# A minibinder series against a DUF7698 domain-containing protein

The target was a DUF7698 domain-containing protein.

Target sequence: MKKDIFAETYAQVQELKKAYDAAADEAGKEKARAGYHALMEGIEGLGAAACRIWREYETAMENGNARLDISEVVWEKDVESLISCMRENGISEFTFSSGWSSAVETAWLFTQNGCEVAGMAEVNGGMNHFAGEREKKHGYLFRVK

Starting binder sequence: NNLSSSERLSLAWKEVKRRFKASPDKSKEGMIRILAEVSAELGLSYREYAYVYKFFAPMYLKL

Here is the predicted structure of the unmutated complex.
Amino acid sequence: MKKDIFAETYAQVQELKKAYDAAADEAGKEKARAGYHALMEGIEGLGAAACRIWREYETAMENGNARLDISEVVWEKDVESLISCMRENGISEFTFSSGWSSAVETAWLFTQNGCEVAGMAEVNGGMNHFAGEREKKHGYLFRVK
Amino acid sequence: NNLSSSERLSLAWKEVKRRFKASPDKSKEGMIRILAEVSAELGLSYREYAYVYKFFAPMYLKL
Repeated sequence: MKKDIFAETYAQVQELKKAYDAAADEAGKEKARAGYHALMEGIEGLGAAACRIWREYETAMENGNARLDISEVVWEKDVESLISCMRENGISEFTFSSGWSSAVETAWLFTQNGCEVAGMAEVNGGMNHFAGEREKKHGYLFRVK
Repeated sequence: NNLSSSERLSLAWKEVKRRFKASPDKSKEGMIRILAEVSAELGLSYREYAYVYKFFAPMYLKL
């Protein structure tokens, strides 16, 4: 079973935030910050696809989603590496909620790179501060094979 | 090429990160200033700048 590095990293980041806030002095705060940067170096070491996924994963969790949501454009030449990164790092499902005009072609490319369309899903978006409500949107639900 | 690939942006991000880690200023404003300088030096397009700003820079600003 492959470990979900992104979920693990997210949990560690939350612990480091707690340590940062609880630190009694600047040395303790700097130790927490250094730990956070080391985790980010680890993600960066997995490649550009991992960095993209990390940012989308973090945003998805902050928005209250149960799973990774790819919410922005994915360029054609990046599709293979993105899906390979998910597969190698324990992500078996994701939503694709992109509002870009290329979204249908990108979804097609996901199916050509080992993903299966499992249906449609609701996705939590960002907070609409004027309306005081979290944006609700929809996306394709993909399984990573 | 309407949009930049993440590979083309790795050079830019590497340099931004190097300067940010060497800088005593670890704030978001400090990161933004460095990104602007590197973007100008490397001739990044608006879309390239926006990509680094959106997907790479935030990784180092949470703490």

All structures and binding outcomes here came from computation, not experiment.

## Candidate 1: K14->A, K21->R, K62->P

In the starting binder, the first parent sequence, K14 had no steady target contact and K21 formed a salt bridge with target E41. K62, in the C-terminal tail, lay against target Y36 and paired with target E58 and E62.

The candidate ranked worse and could not be placed confidently on the target. Proline cannot form lysine's salt bridges, but no single mutation could be blamed.

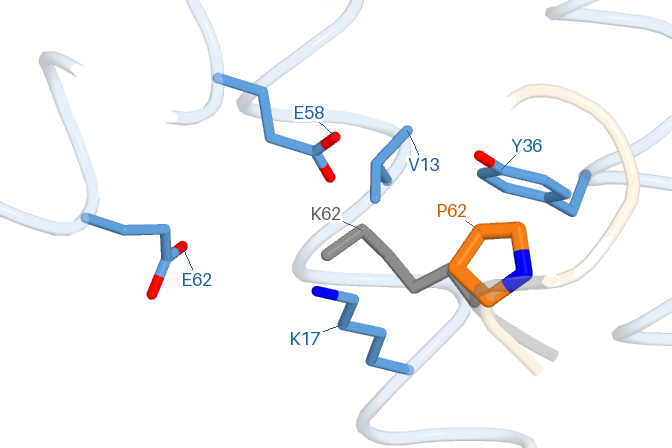
K62->P is shown with the old side chain gray, the new one orange, and target residues including Y36, E58 and E62 blue. Here and below, any dashes link polar atoms that lie close in one sampled model; the text counts only contacts that most of the models share.

## Candidate 2: R8->L, K17->N, K54->E

Binder R8 made no lasting contact, whereas K17 in helix 1 paired with target E41 and E44, and K54 in helix 3 with target E72.

The calculation disfavored this combination and gave no reliable pose. Removing positive charges from an acidic surface, and setting glutamate opposite glutamate, plausibly contributed.

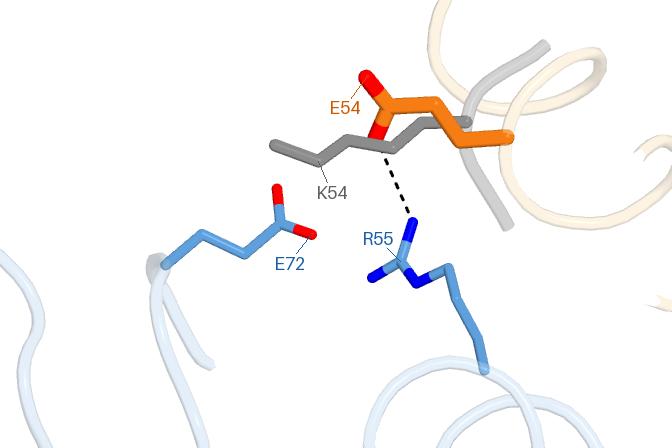
K54->E is shown beside target R55 and E72.

## Candidate 3: Y51->R, Y60->K

Both binder tyrosines sat in helix 3. Y51 rested on target W75, while Y60 packed against target H37 and M40 and hydrogen-bonded to target H37, E41 and E44.

Predicted affinity was lower, and the binding geometry was uncertain. Flexible, charged side chains may have replaced the rings' nonpolar surfaces poorly.

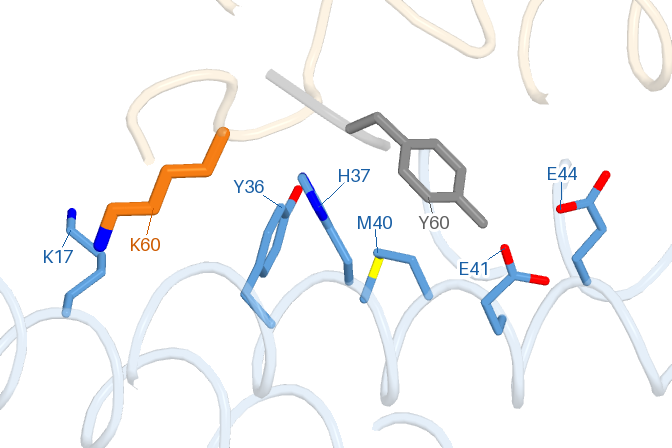
Y60->K is overlaid on the parent's pose near target H37, M40, E41 and E44.

## Candidate 4: S4->I, E7->N, M59->Y

Binder S4 and E7 had no steady partners. M59, in helix 3, nestled among target M40, I43, C51 and W54, with its backbone bonded to target Y36.

These mutations were predicted to destabilize the complex. No dependable pose emerged, but a rigid tyrosine might not fit a hydrophobic pocket that accommodated flexible methionine.

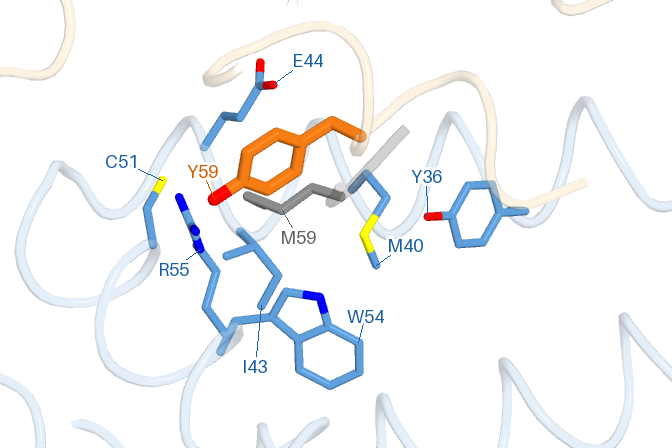
M59->Y is shown among target M40, I43, C51 and W54.

## Candidate 5: L3->E, L61->F, K62->F

Binder L3 had no regular contact, L61 grazed target Y36, and K62 engaged target Y36, E58 and E62.

The candidate ranked about level with the parent sequence, which was retained. In a shifted pose, F62 packed against target Y20, A32, R33 and Y36, F61 still only grazed Y36, and E3 approached the like-charged target E76. New packing may have offset the lost salt bridges.

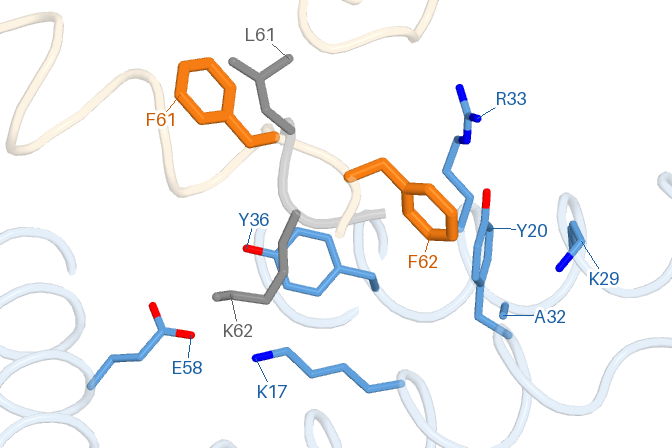
K62->F and L61->F are shown with target Y20, A32, R33 and Y36.

## Candidate 6: K17->R, Y60->K, K62->W

Binder K17 and Y60 shared target E41 and E44 as partners, while K62 reached target Y36, E58 and E62.

This candidate came out behind in the prediction, with no trustworthy pose. It shared Y60->K with candidate 3, casting suspicion on that mutation without isolating it.

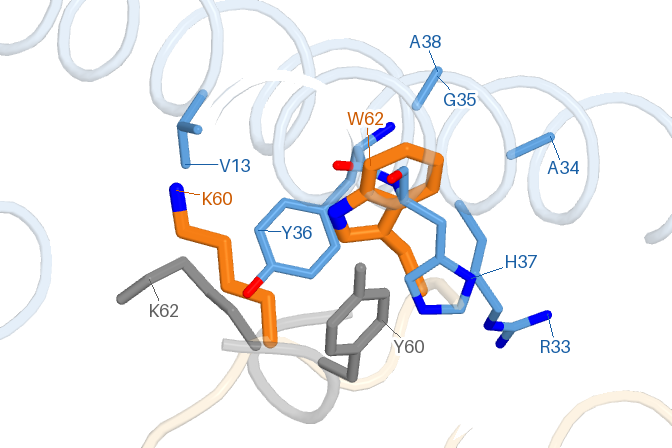
K62->W and Y60->K are overlaid on the parent's pose near target R33, Y36 and H37.

## Candidate 7: F55->W, Y60->N, L63->E

Binder F55 lay against target R52, R55, E56 and E72, and Y60 against target H37 and M40. The terminal L63 touched target L16, K17, Y20, R33 and Y36.

The combination ranked worse, and its placement was unresolved. A bulkier ring at 55 or lost nonpolar surface at 60 could have contributed, as could the new charge at 63.

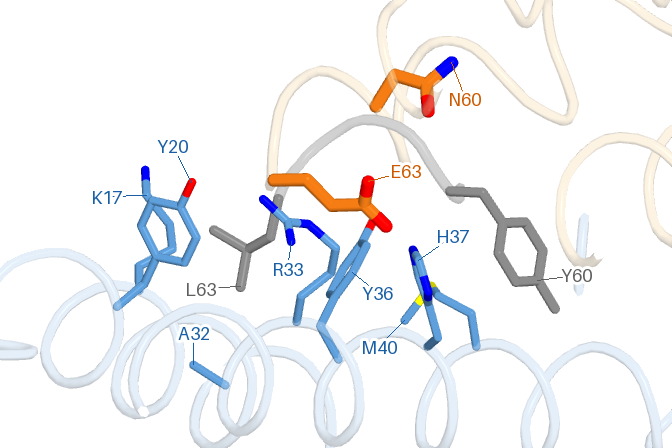
L63->E and Y60->N are overlaid on the parent's pose near target Y20, R33, Y36, H37 and M40.

## Candidate 8: L3->K, L63->Q

At opposite ends of the binder, L3 lacked a steady partner and L63 covered the patch around target Y20, R33 and Y36.

Predicted affinity was essentially unchanged, and the parent sequence stayed. K3 brushed target K77, Q63 only skimmed target Y20 and R33, and the backbone of binder S6 gained a hydrogen bond to target D78. The terminal leucine's packing appeared dispensable, or was compensated elsewhere.

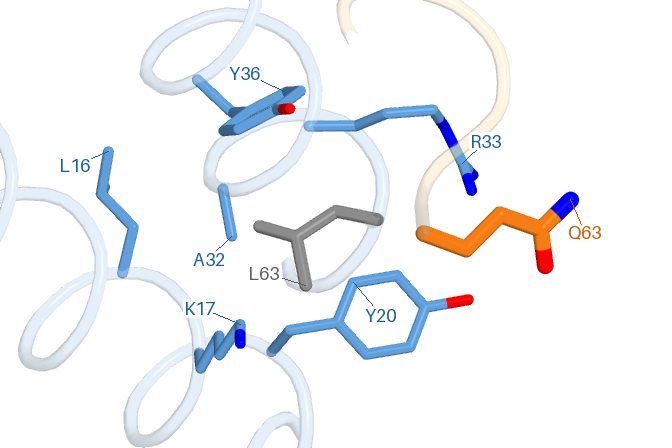
L63->Q is shown with target L16, K17, Y20, R33 and Y36.

## Candidate 9: M59->Y, K62->M

Binder M59 occupied the pocket lined by target M40, I43, C51 and W54, and K62 formed salt bridges to target E58 and E62.

The pair was disfavored by the calculation and yielded no convincing pose. Because candidate 5 had tolerated losing the charge at 62, tyrosine at 59 seemed the likelier cause.

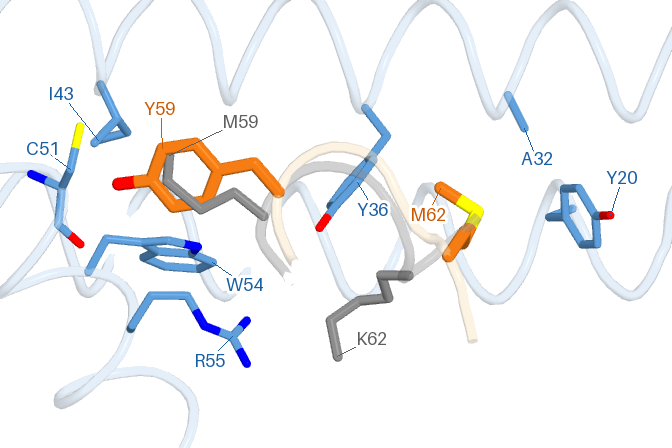
M59->Y and K62->M are shown with target Y36, I43, C51 and W54.

## Candidate 10: M59->V, Y60->K

These binder neighbors both touched target M40, with M59 extending to target W54 and Y60 to target E44.

The prediction put this candidate behind, without a settled binding mode. Valine is short and suits helices less well than methionine, but the accompanying Y60->K obscured its effect.

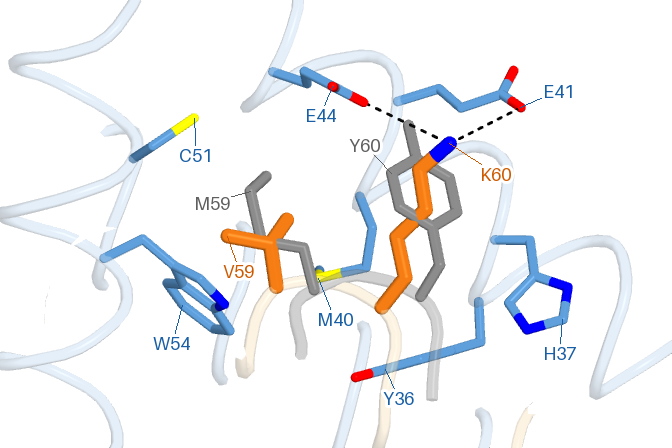
M59->V and Y60->K are shown with target H37, M40, E44, C51 and W54.

## Candidate 11: S5->P

Binder S5, at the beginning of helix 1, had no persistent contact with the target.

Predicted affinity was far higher, and this candidate became the parent sequence. P5 packed against target W75, binder S4 met target K77, and S4 and the S6 backbone hydrogen-bonded to target D78. Binder W13 lost its packing against target E44.

Proline offers a nonpolar ring to aromatic surfaces and is well tolerated in a helix's first turn. It probably both covered the tryptophan and steadied the neighboring backbone.

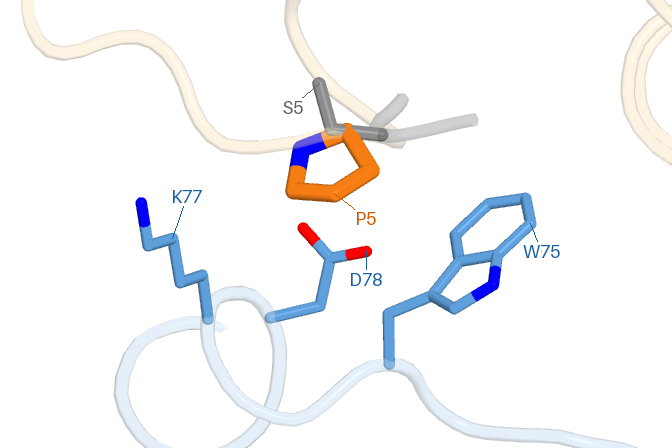
S5->P is shown beside target W75, K77 and D78.

## Candidate 12: L9->T, K21->F, F56->R

In the new parent sequence, L9 touched target W75, K21 no longer had a steady partner, and F56 in helix 3 rested on target A48 and C51.

The calculation favored this candidate, and all three mutations were carried forward. T9 kept contact with target W75 and added a hydrogen bond, while F21 lay against target H37. R56 still touched target C51 and formed a salt bridge with target E44.

Arginine's nonpolar stem and charged tip seemed suited to this boundary between hydrophobic and acidic surfaces, although the credit could not be divided.

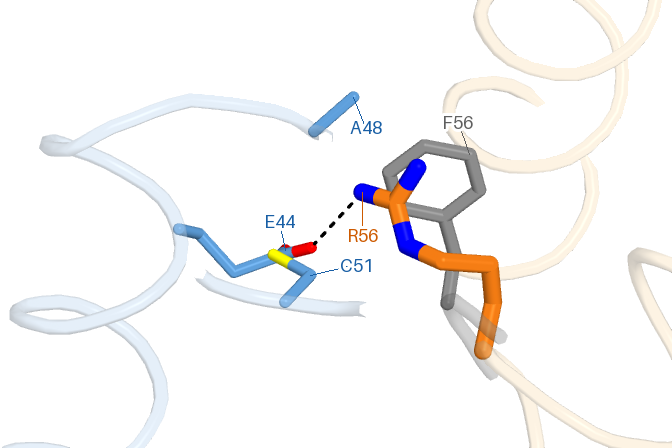
F56->R is shown with target E44, A48 and C51.

## Candidate 13: P5->L, S6->I

Binder P5 and S6 both contacted target W75, and S6 also hydrogen-bonded to target D78.

The candidate ranked worse. L5 still met target W75 and I6 reached target A48, A49, D78 and L82, but binder T9 lost its hold on the tryptophan. Losing proline's rigidity or serine's hydroxyl may have outweighed the added packing.

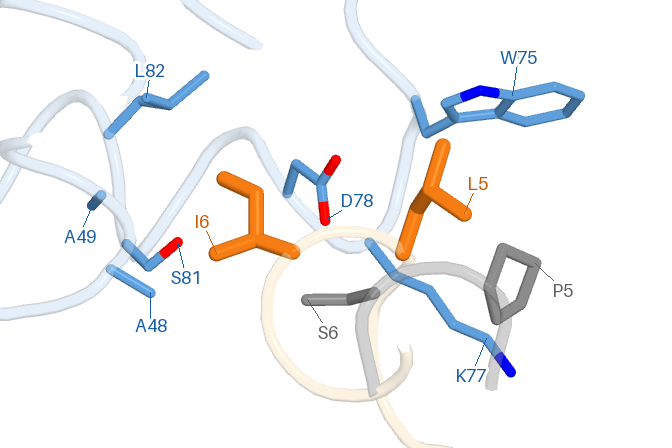
S6->I and P5->L are shown with target A48, A49, W75, D78 and L82.

## Candidate 14: R47->I, Y60->M

Binder R47, in helix 3, lay across target V73, W75 and W100 and hydrogen-bonded to target S102. Y60 contacted target H37, M40, E41 and E44.

The calculation found little difference, so neither mutation was kept. I47 preserved the packing, and M60 touched target M40 and E44 while retaining the backbone bond to target H37. Nonpolar contact therefore seemed more important at these positions than side-chain hydrogen bonds.

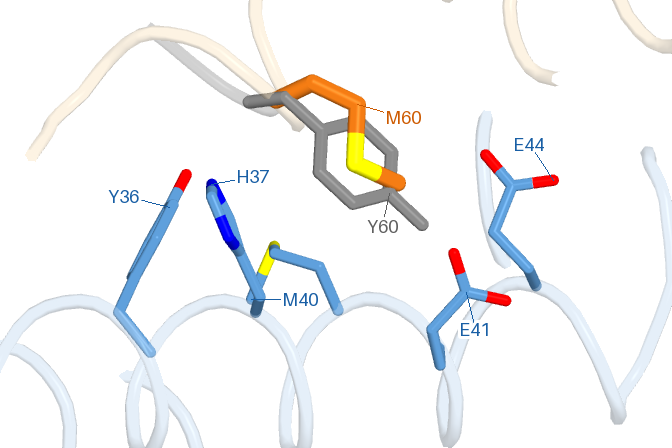
Y60->M is shown with target H37, M40, E41 and E44.

## Candidate 15: K17->N

Binder K17 extended from helix 1 to form salt bridges with target E41 and E44.

This single mutation was predicted to destabilize the complex greatly. N17 scarcely reached target E44, the pose shifted, and binder S4 and S6 lost contacts with target W75, K77 and D78. Short, neutral asparagine apparently could not hold the helix against the acidic pair, which may also have affected candidate 2.

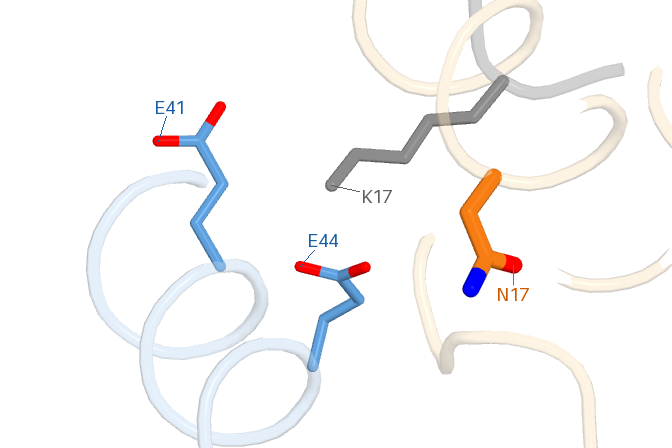
K17->N is shown opposite target E41 and E44.

## Candidate 16: K17->H, E48->V

Binder K17 paired with target E41 and E44, while E48 in helix 3 leaned on target W75.

The candidate came out ahead in the prediction, and both mutations were kept. H17 hydrogen-bonded to target E41, and V48 made only glancing contact with target W75. Binder F20 and F21 gained packing against target H37 and E41, respectively.

The contrast with asparagine suggested that reaching target E41 mattered more than a full positive charge, though histidine's contribution was not separated from valine's.

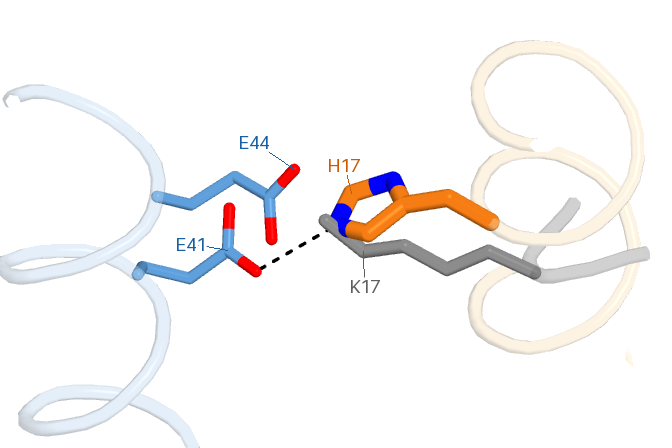
K17->H is shown opposite target E41 and E44.

## The resulting design and the target's preferences

Candidate 16 was the best overall and ranked far better than the start. It carried S5->P, L9->T, K17->H, K21->F, E48->V and F56->R.

Final binder sequence: NNLSPSERTSLAWKEVHRRFFASPDKSKEGMIRILAEVSAELGLSYRVYAYVYKFRAPMYLKL

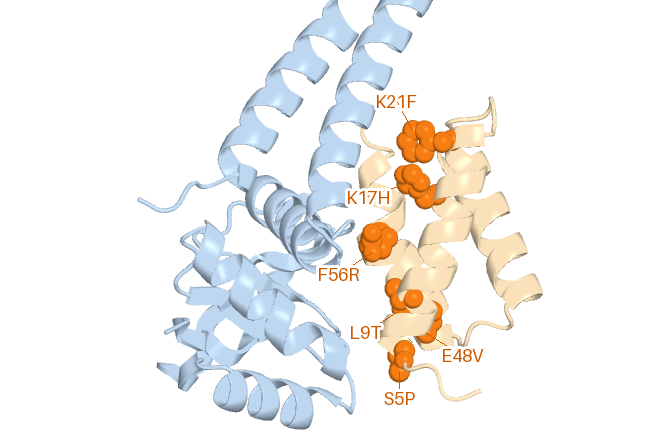
The final complex is shown with the target pale blue, the binder pale orange, and side chains that differ from the start as orange spheres.

The predictions favored a binder that surrounded target W75. Proline at 5 had the clearest support, accompanied by small hydroxyl-bearing residues at 6 and 9 and packing from R47 and Y51. Around target H37, E41 and E44, they favored a hydrogen-bonding side chain with sufficient reach at 17 and, as part of a joint change, phenylalanine at 21 and arginine at 56.

Along helix 3, the favored design kept K54 opposite target E72, F55 against target R52 and E56, and methionine at 59 in the hydrophobic pocket. Position 60 appeared to need a large, mostly nonpolar residue such as tyrosine or methionine. Tail positions 62 and 63 tolerated some substitution.

The calculation most clearly disfavored asparagine at 17. On weaker evidence from combined mutations, it also argued against tyrosine or valine at 59, lysine or asparagine at 60, glutamate at 54, and larger aliphatic residues at 5 and 6.